Side-chain replacements in a minibinder against a transposase

The target is a transposase from Pseudomonadota, or possibly one domain of it.

Target sequence: MPKELIDDGLWLLIEPLLPARAPRNRQYAGRKPTPDRAALTGIVFVLRSGIAWNLLPQEMGCGSGTACWRRLVAWQEAGVWQRIHETLLAELRR

Starting binder sequence: MSRREKIRRFLRDLAGERTPAGREVFSRLRRARTVAEFLAILKEARRNIPLMAFAGPLYNLVERLKITDEQLAELKREYAEIFR

Predicted complex (target, then binder):
């Protein structure tokens, strides 16, 4: 089982690039949003393994595959993936 | 595993090369010889593959073609436009 797809060192580089948490709007307050690190872990797991999103194992604690997919899309719209690529590519060029 | 190797693995994972939709597209992206050809393939594929799926091929293009900082800046603008 992949347990540490995102280790602490990598997380320290990525965490500052993520937007603020989901709004605390009462309309959507019925369920806690998946923590950013868990969502990223689920996204990476699906992309690494090539499985369908709805097959993401719930026991990983990453939320549903649908939740991870929605987070991927939201982060895409917020420019998150571009910022991550720029930061990590710069790290590799040092 | 070193810090650099962890970063490379993460960028490769983001590429999504193992997804069914990605395998064909990534084969074409790996054979691209120019930034223009790479972008044309991305524009064609964008409707069926999320932006994240192309992260690895973009990283590989940057390293393989040894593009300048100015070319990288142009590529980033075109990349963002494709997936707006």
């Amino acid at each position: 089982m992949p347990k540490e797809l995102i280790d602490d060192g990598l997380w320290l580089l990525i965490e500052p690039l993520l937007p603020a948490r989901a709004p605390r709007n009462r309309q959507y307050a019925g369920r806690k949003p998946t923590p950013d690190r868990a969502a990223l872990t689920g996204i990476v797991f699906v992309l690494r393994s090539g499985i369908a999103w709805n097959l993401l194992p719930q026991e990983m604690g990453c939320g549903s595959g649908t939740a991870c997919w929605r987070r991927l899309v939201a982060w895409q719209e917020a420019g998150v993936w571009q910022r991550i690529h720029e930061t990590l590519l710069a790290e590799l060029r040092r | 595993m070193s810090r650099r190797e962890k970063i490379r693995r993460f960028l490769r994972d983001l590429a999504g090369e193992r997804t069914p939709a990605g395998r064909e597209v990534f084969s074409r992206l790996r054979r691209a010889r120019t930034v223009a050809e790479f972008l044309a393939i991305l524009k064609e594929a964008r409707r069926n593959i999320p932006l994240m799926a192309f992260a690895g091929p973009l990283y590989n293009l940057v390293e393989r073609l040894k593009i300048t900082d100015e070319q990288l800046a142009e590529l980033k603008r075109e990349y963002a436009e494709i997936f707006r």

Every structure and outcome described here is a computed prediction, and none comes from measurement.

1. The binder replacement M52->F is predicted to be neutral. M52, in helix 4, has no stable partner, whereas phenylalanine reaches target L47, L72 and W81. The added nonpolar contact brings no evident gain, so the starting design remains the baseline, the best design so far, on which each trial is built.

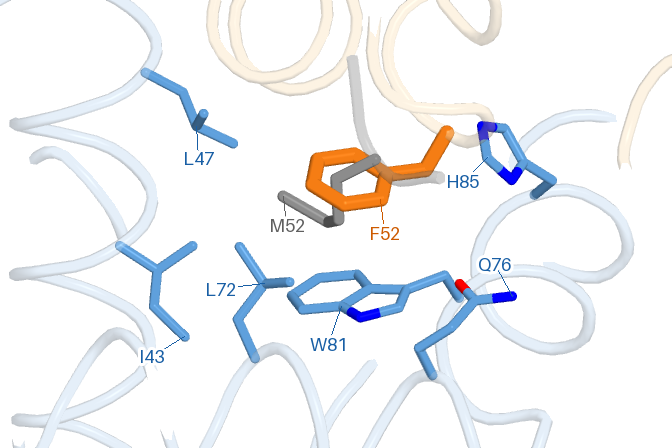
M52->F near target L47, L72 and W81, with the old side chain gray, the new one orange and target residues blue. Throughout, dashed lines are the polar contacts of just the one model drawn; the description keeps to bonds found in a majority of the models.

2. R4->L + R18->K + A80->S is predicted to be tolerated. Leucine keeps R4's packing against target L92 but loses the hydrogen bond to its backbone. K18 settles against target R48, and S80 hydrogen-bonds to target Q82 and E86. These gains and losses may cancel, and the baseline is unchanged.

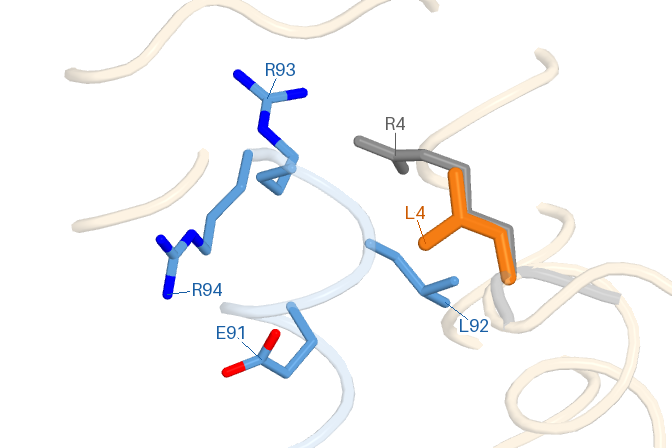
R4->L beside target E91, L92, R93 and R94.

3. P50->A + A53->V + N60->Y is predicted to be advantageous. Binder A53 has no lasting contact, but the branched valine meets target L47, L72 and W81. Position 50 trades a glancing contact with target Q76 for one with W69, and neither residue at 60 engages the target. Filling the hydrophobic patch is a plausible cause, although valine is not tested alone. All three replacements enter the baseline.

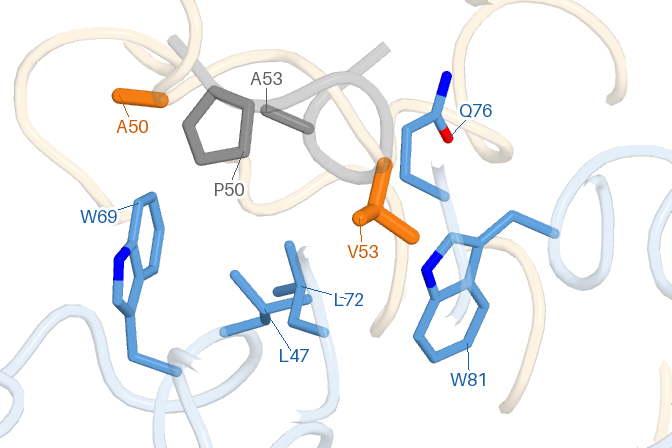
A53->V and P50->A with target L47, W69, L72, Q76 and W81.

4. For R3->I + I7->E + E17->D, the predicted effect is severely damaging. In the baseline, R3 lies against target L13 and forms a salt bridge with E91, I7 contacts target L88, E91 and L92, and E17 grazes target L47. The variant cannot be placed reliably on the target. Losing the salt bridge and putting a carboxylate among leucines, beside another acid, are both likely costs. The baseline stands.

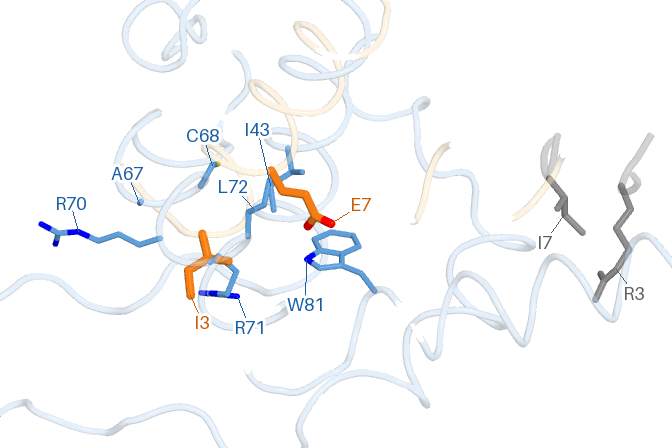
I7->E and R3->I, with the variant superimposed on the earlier design's pose and target residues including R70, R71, L72 and W81 drawn.

5. R9->N + L72->F + K76->N has a neutral predicted effect. N9 removes a positive charge near target R48, and binder position 72 rests on target R93 with either side chain. N76 gives up lysine's packing on target E86 and only brushes H85. Any relief of repulsion yields no net benefit, and none of these replacements is kept.

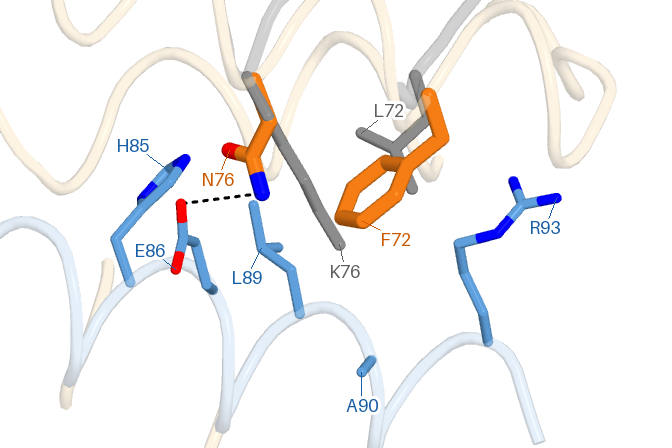
K76->N and L72->F near target H85, E86, L89 and R93.

6. L11->M is predicted to be tolerated. Methionine, flexible and similarly hydrophobic, preserves leucine's contacts with target L88 and L89, which probably explains the even result. Binder F54 also gains contact with target W81, but the baseline retains L11.

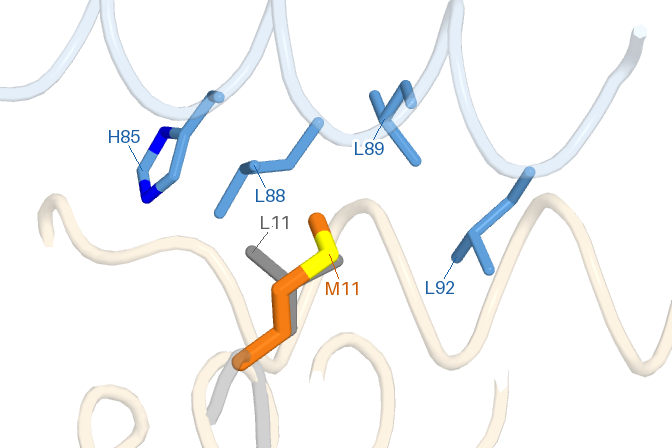
L11->M among target H85, L88, L89 and L92.

7. The combination D13->N + V53->A + E63->R is predicted to be deleterious. N13 still lies against target V44 and R48 but cannot form aspartate's salt bridge to R48. A53 falls short of target L47, L72 and W81, while position 63 has no steady partner in either form. Elsewhere, binder D69 loses its salt bridge to target R93, and binder R9 no longer sits close to target R48. Lost packing and lost charge pairs may both contribute, and the variant is dropped.

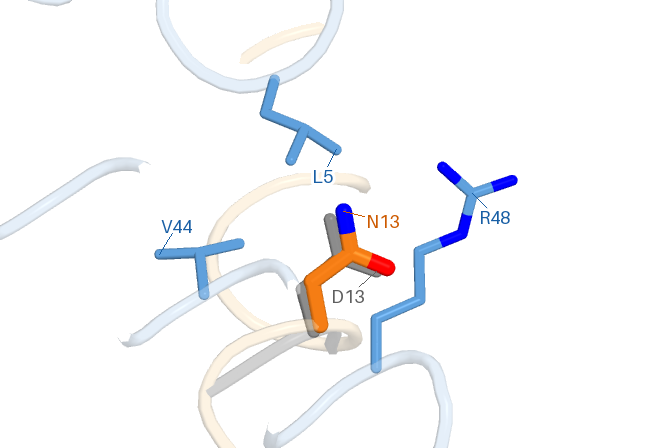
D13->N beside target L5, V44 and R48.

8. L11->Q + E17->R + V62->W is predicted to be highly damaging. Baseline L11 contacts target L88 and L89, V62 also meets L89, and E17 skims target L47. No dependable arrangement emerges for the variant, so its contacts are unknown. A polar amide or a bulky indole may suit this leucine surface poorly. The baseline is retained.

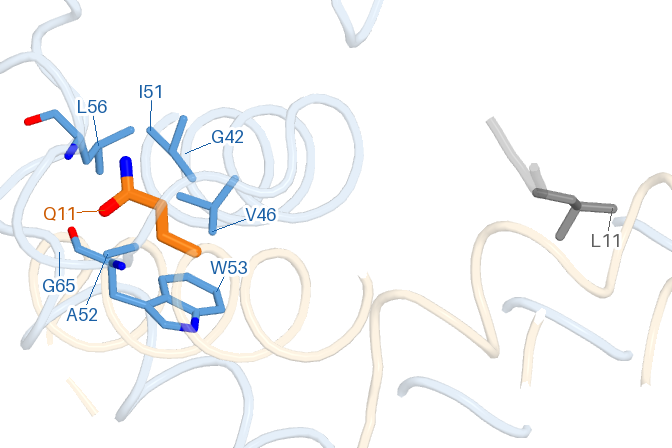
L11->Q, with the variant superimposed on the earlier design's pose and target residues including V46, I51, W53 and L56 drawn.

9. M52->A + Y60->N + V62->I is predicted to be strongly beneficial. The restored N60 hydrogen-bonds to target Q82, a bond made neither by tyrosine nor by the starting design's asparagine. Position 52 still grazes target Q76, and I62 loses valine's contact with target L89. Binder P57 now rests on target Q82 and H85, and binder T19 on target G50, although the salt bridges of binder D13 and D69 disappear. Helix 4 may be seated better through the combined changes. This variant becomes the baseline.

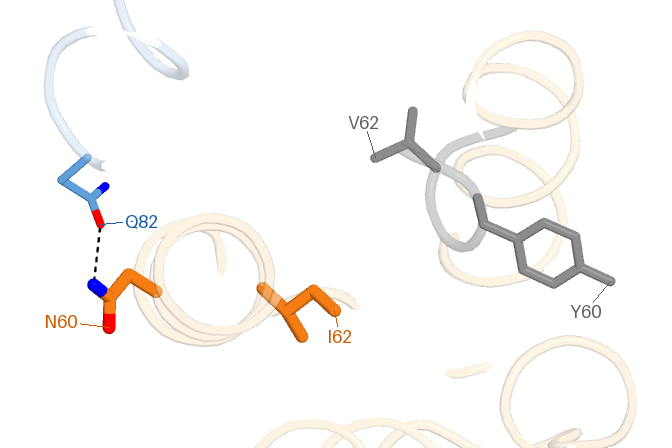
Y60->N and V62->I with target Q82, the old binder superimposed on the new pose.

10. A50->S is predicted to be strongly deleterious. A50 lies against target W69, whereas serine meets target L72 and the binder shifts. Binder I49 loses target W69, and binder V53 loses target L72 and W81. New contacts, including the salt bridge from binder D13 to target R48, do not compensate. One added hydroxyl seems enough to unsettle this nonpolar region, and A50 stays.

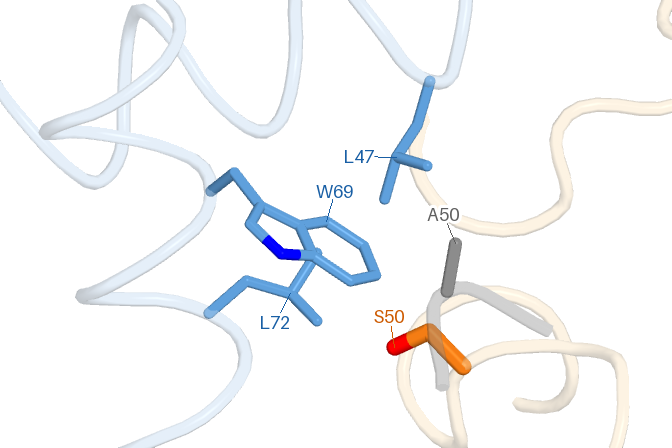
A50->S near target L47, W69 and L72.

11. With G56->P + N60->S + R64->I, the prediction is very damaging. G56 only skirts target Q82, while proline packs against target Q76. The shorter S60 loses the hydrogen bond to target Q82, and position 64 remains marginal to the interface. The missing bond could be responsible, as could strain from a second proline next to binder P57. The baseline does not change.

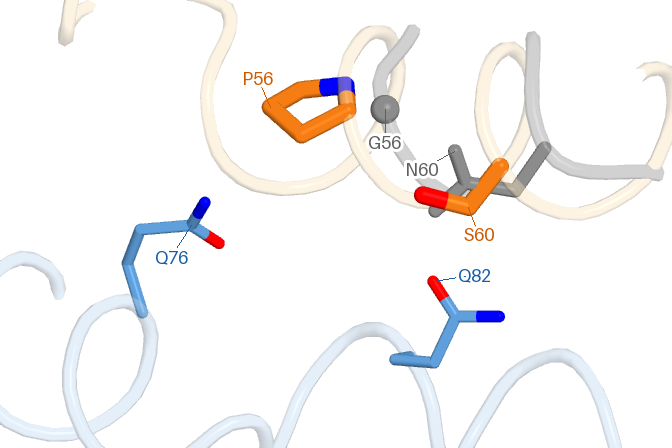
G56->P and N60->S beside target Q76 and Q82.

12. N60->H is predicted to be severely deleterious. Histidine loses the hydrogen bond to target Q82 and finds no other stable partner, while binder I49 parts from target W69. This single replacement shows that asparagine matters in the present baseline, probably because its amide has the reach and geometry to meet Q82. N60 is kept.

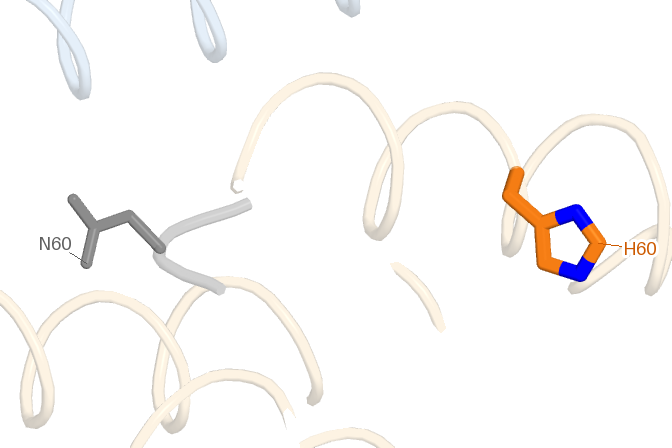
N60->H, with the old binder superimposed on the new pose and no target residue near enough to be drawn.

13. R4->Q + R8->Q + P57->D is predicted to be strongly damaging. Both glutamines keep contact with target L92, but R4's hydrogen bond to its backbone is lost. D57 retains proline's partners, adds target W81, and hydrogen-bonds to target H85 and the Q82 backbone, while binder N60 loses its own bond to Q82. The new bonds may not repay those losses and the cost of stripping water from a carboxylate. The variant is set aside.

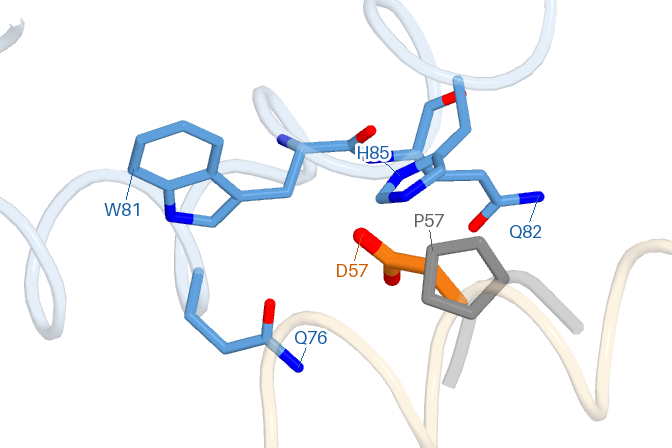
P57->D among target Q76, W81, Q82 and H85.

14. A highly deleterious effect is predicted for L11->F + R18->K + N60->S. F11 adds target L92 to leucine's contacts with H85, L88 and L89. K18 replaces packing on target R48 with a close approach of like charges, and S60 loses target Q82. Binder V53 also leaves target L72 and W81. Weakened helix 4 contacts offer an explanation, though the individual effects cannot be separated. The baseline holds.

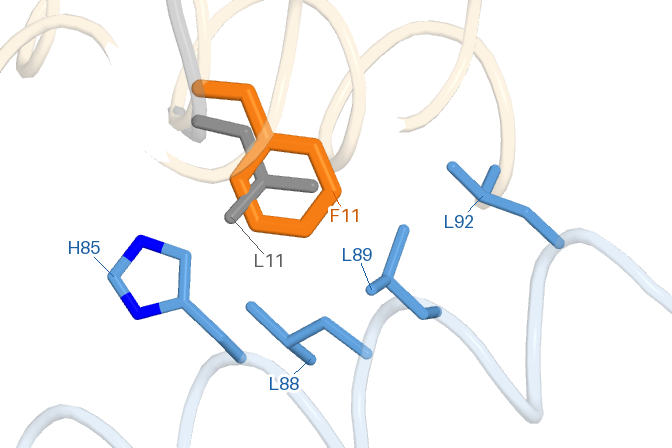
L11->F among target H85, L88, L89 and L92.

15. R8->Y + V53->L + P57->K is predicted to be severely damaging. Tyrosine preserves R8's contact with target L92. L53 keeps target W81 but loses L72, K57 keeps target H85 but loses Q82, and binder N60's hydrogen bond disappears. The longer side chains may prevent helix 4 from seating closely. None is carried forward.

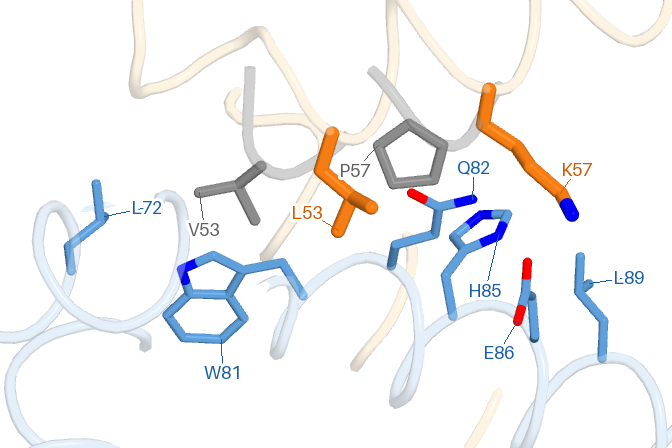
V53->L and P57->K near target L72, W81, Q82 and H85.

16. L61->R is predicted to be beneficial. Leucine scarcely reaches target L89, whereas arginine packs against it, despite bringing its charge near target R93. Binder R4 gains a hydrogen bond to the backbone of target R94, binder D13 regains its salt bridge, and binder I49 exchanges target W69 for L72. The reach of arginine's aliphatic stem, together with these adjustments, probably outweighs the repulsion. R61 joins the baseline.

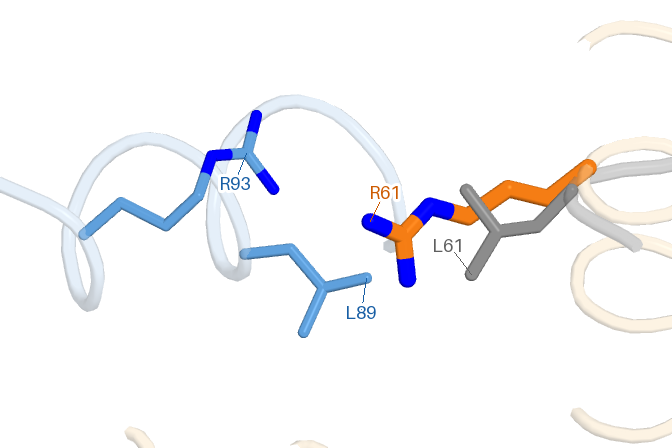
L61->R beside target L89 and R93.

The best design overall comes from trial 16 and carries P50->A + M52->A + A53->V + L61->R + V62->I. It is predicted to be far better than the start, and its interface is modelled with confidence.

Final binder sequence: MSRREKIRRFLRDLAGERTPAGREVFSRLRRARTVAEFLAILKEARRNIALAVFAGPLYNRIERLKITDEQLAELKREYAEIFR

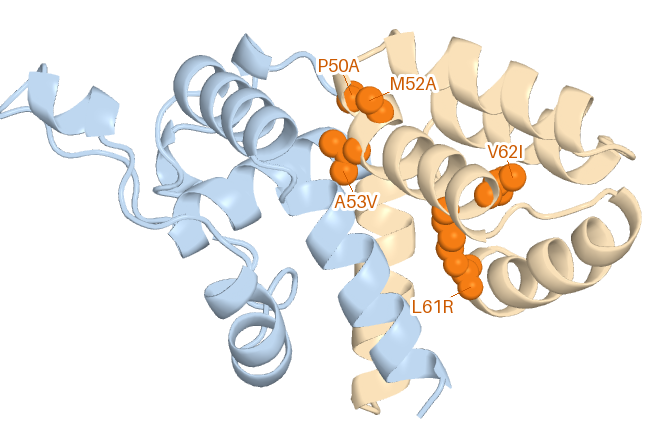
The whole final complex, with the target pale blue, the binder pale orange and side chains that differ from the start as orange spheres.

The predictions favor a hydrophobic face on binder helix 1. I7 and L11 meet target L88, F10 lies among target I6, L10, I14, L40, V44 and L88, and L14 covers target W81. Methionine is tolerated at position 11. Around this face, binder R3, K6 and D13 pair with target E91, D7 and R48, although the D13 bridge appears in both improved and impaired variants.

On binder helix 4, the favored residues are a small nonpolar alanine at 50, valine at 53 against target L47, L72 and W81, proline at 57 against target Q82 and H85, asparagine at 60 bonded to target Q82, and a long arginine at 61 reaching target L89. Single replacements support the choices at 50, 60 and 61, while those at 53 and 57 rest on combinations. The predictions argue against polar side chains at 7, 11 and 50, longer ones at 53 and 57, and extra contacts gained at the expense of V53's packing or N60's hydrogen bond.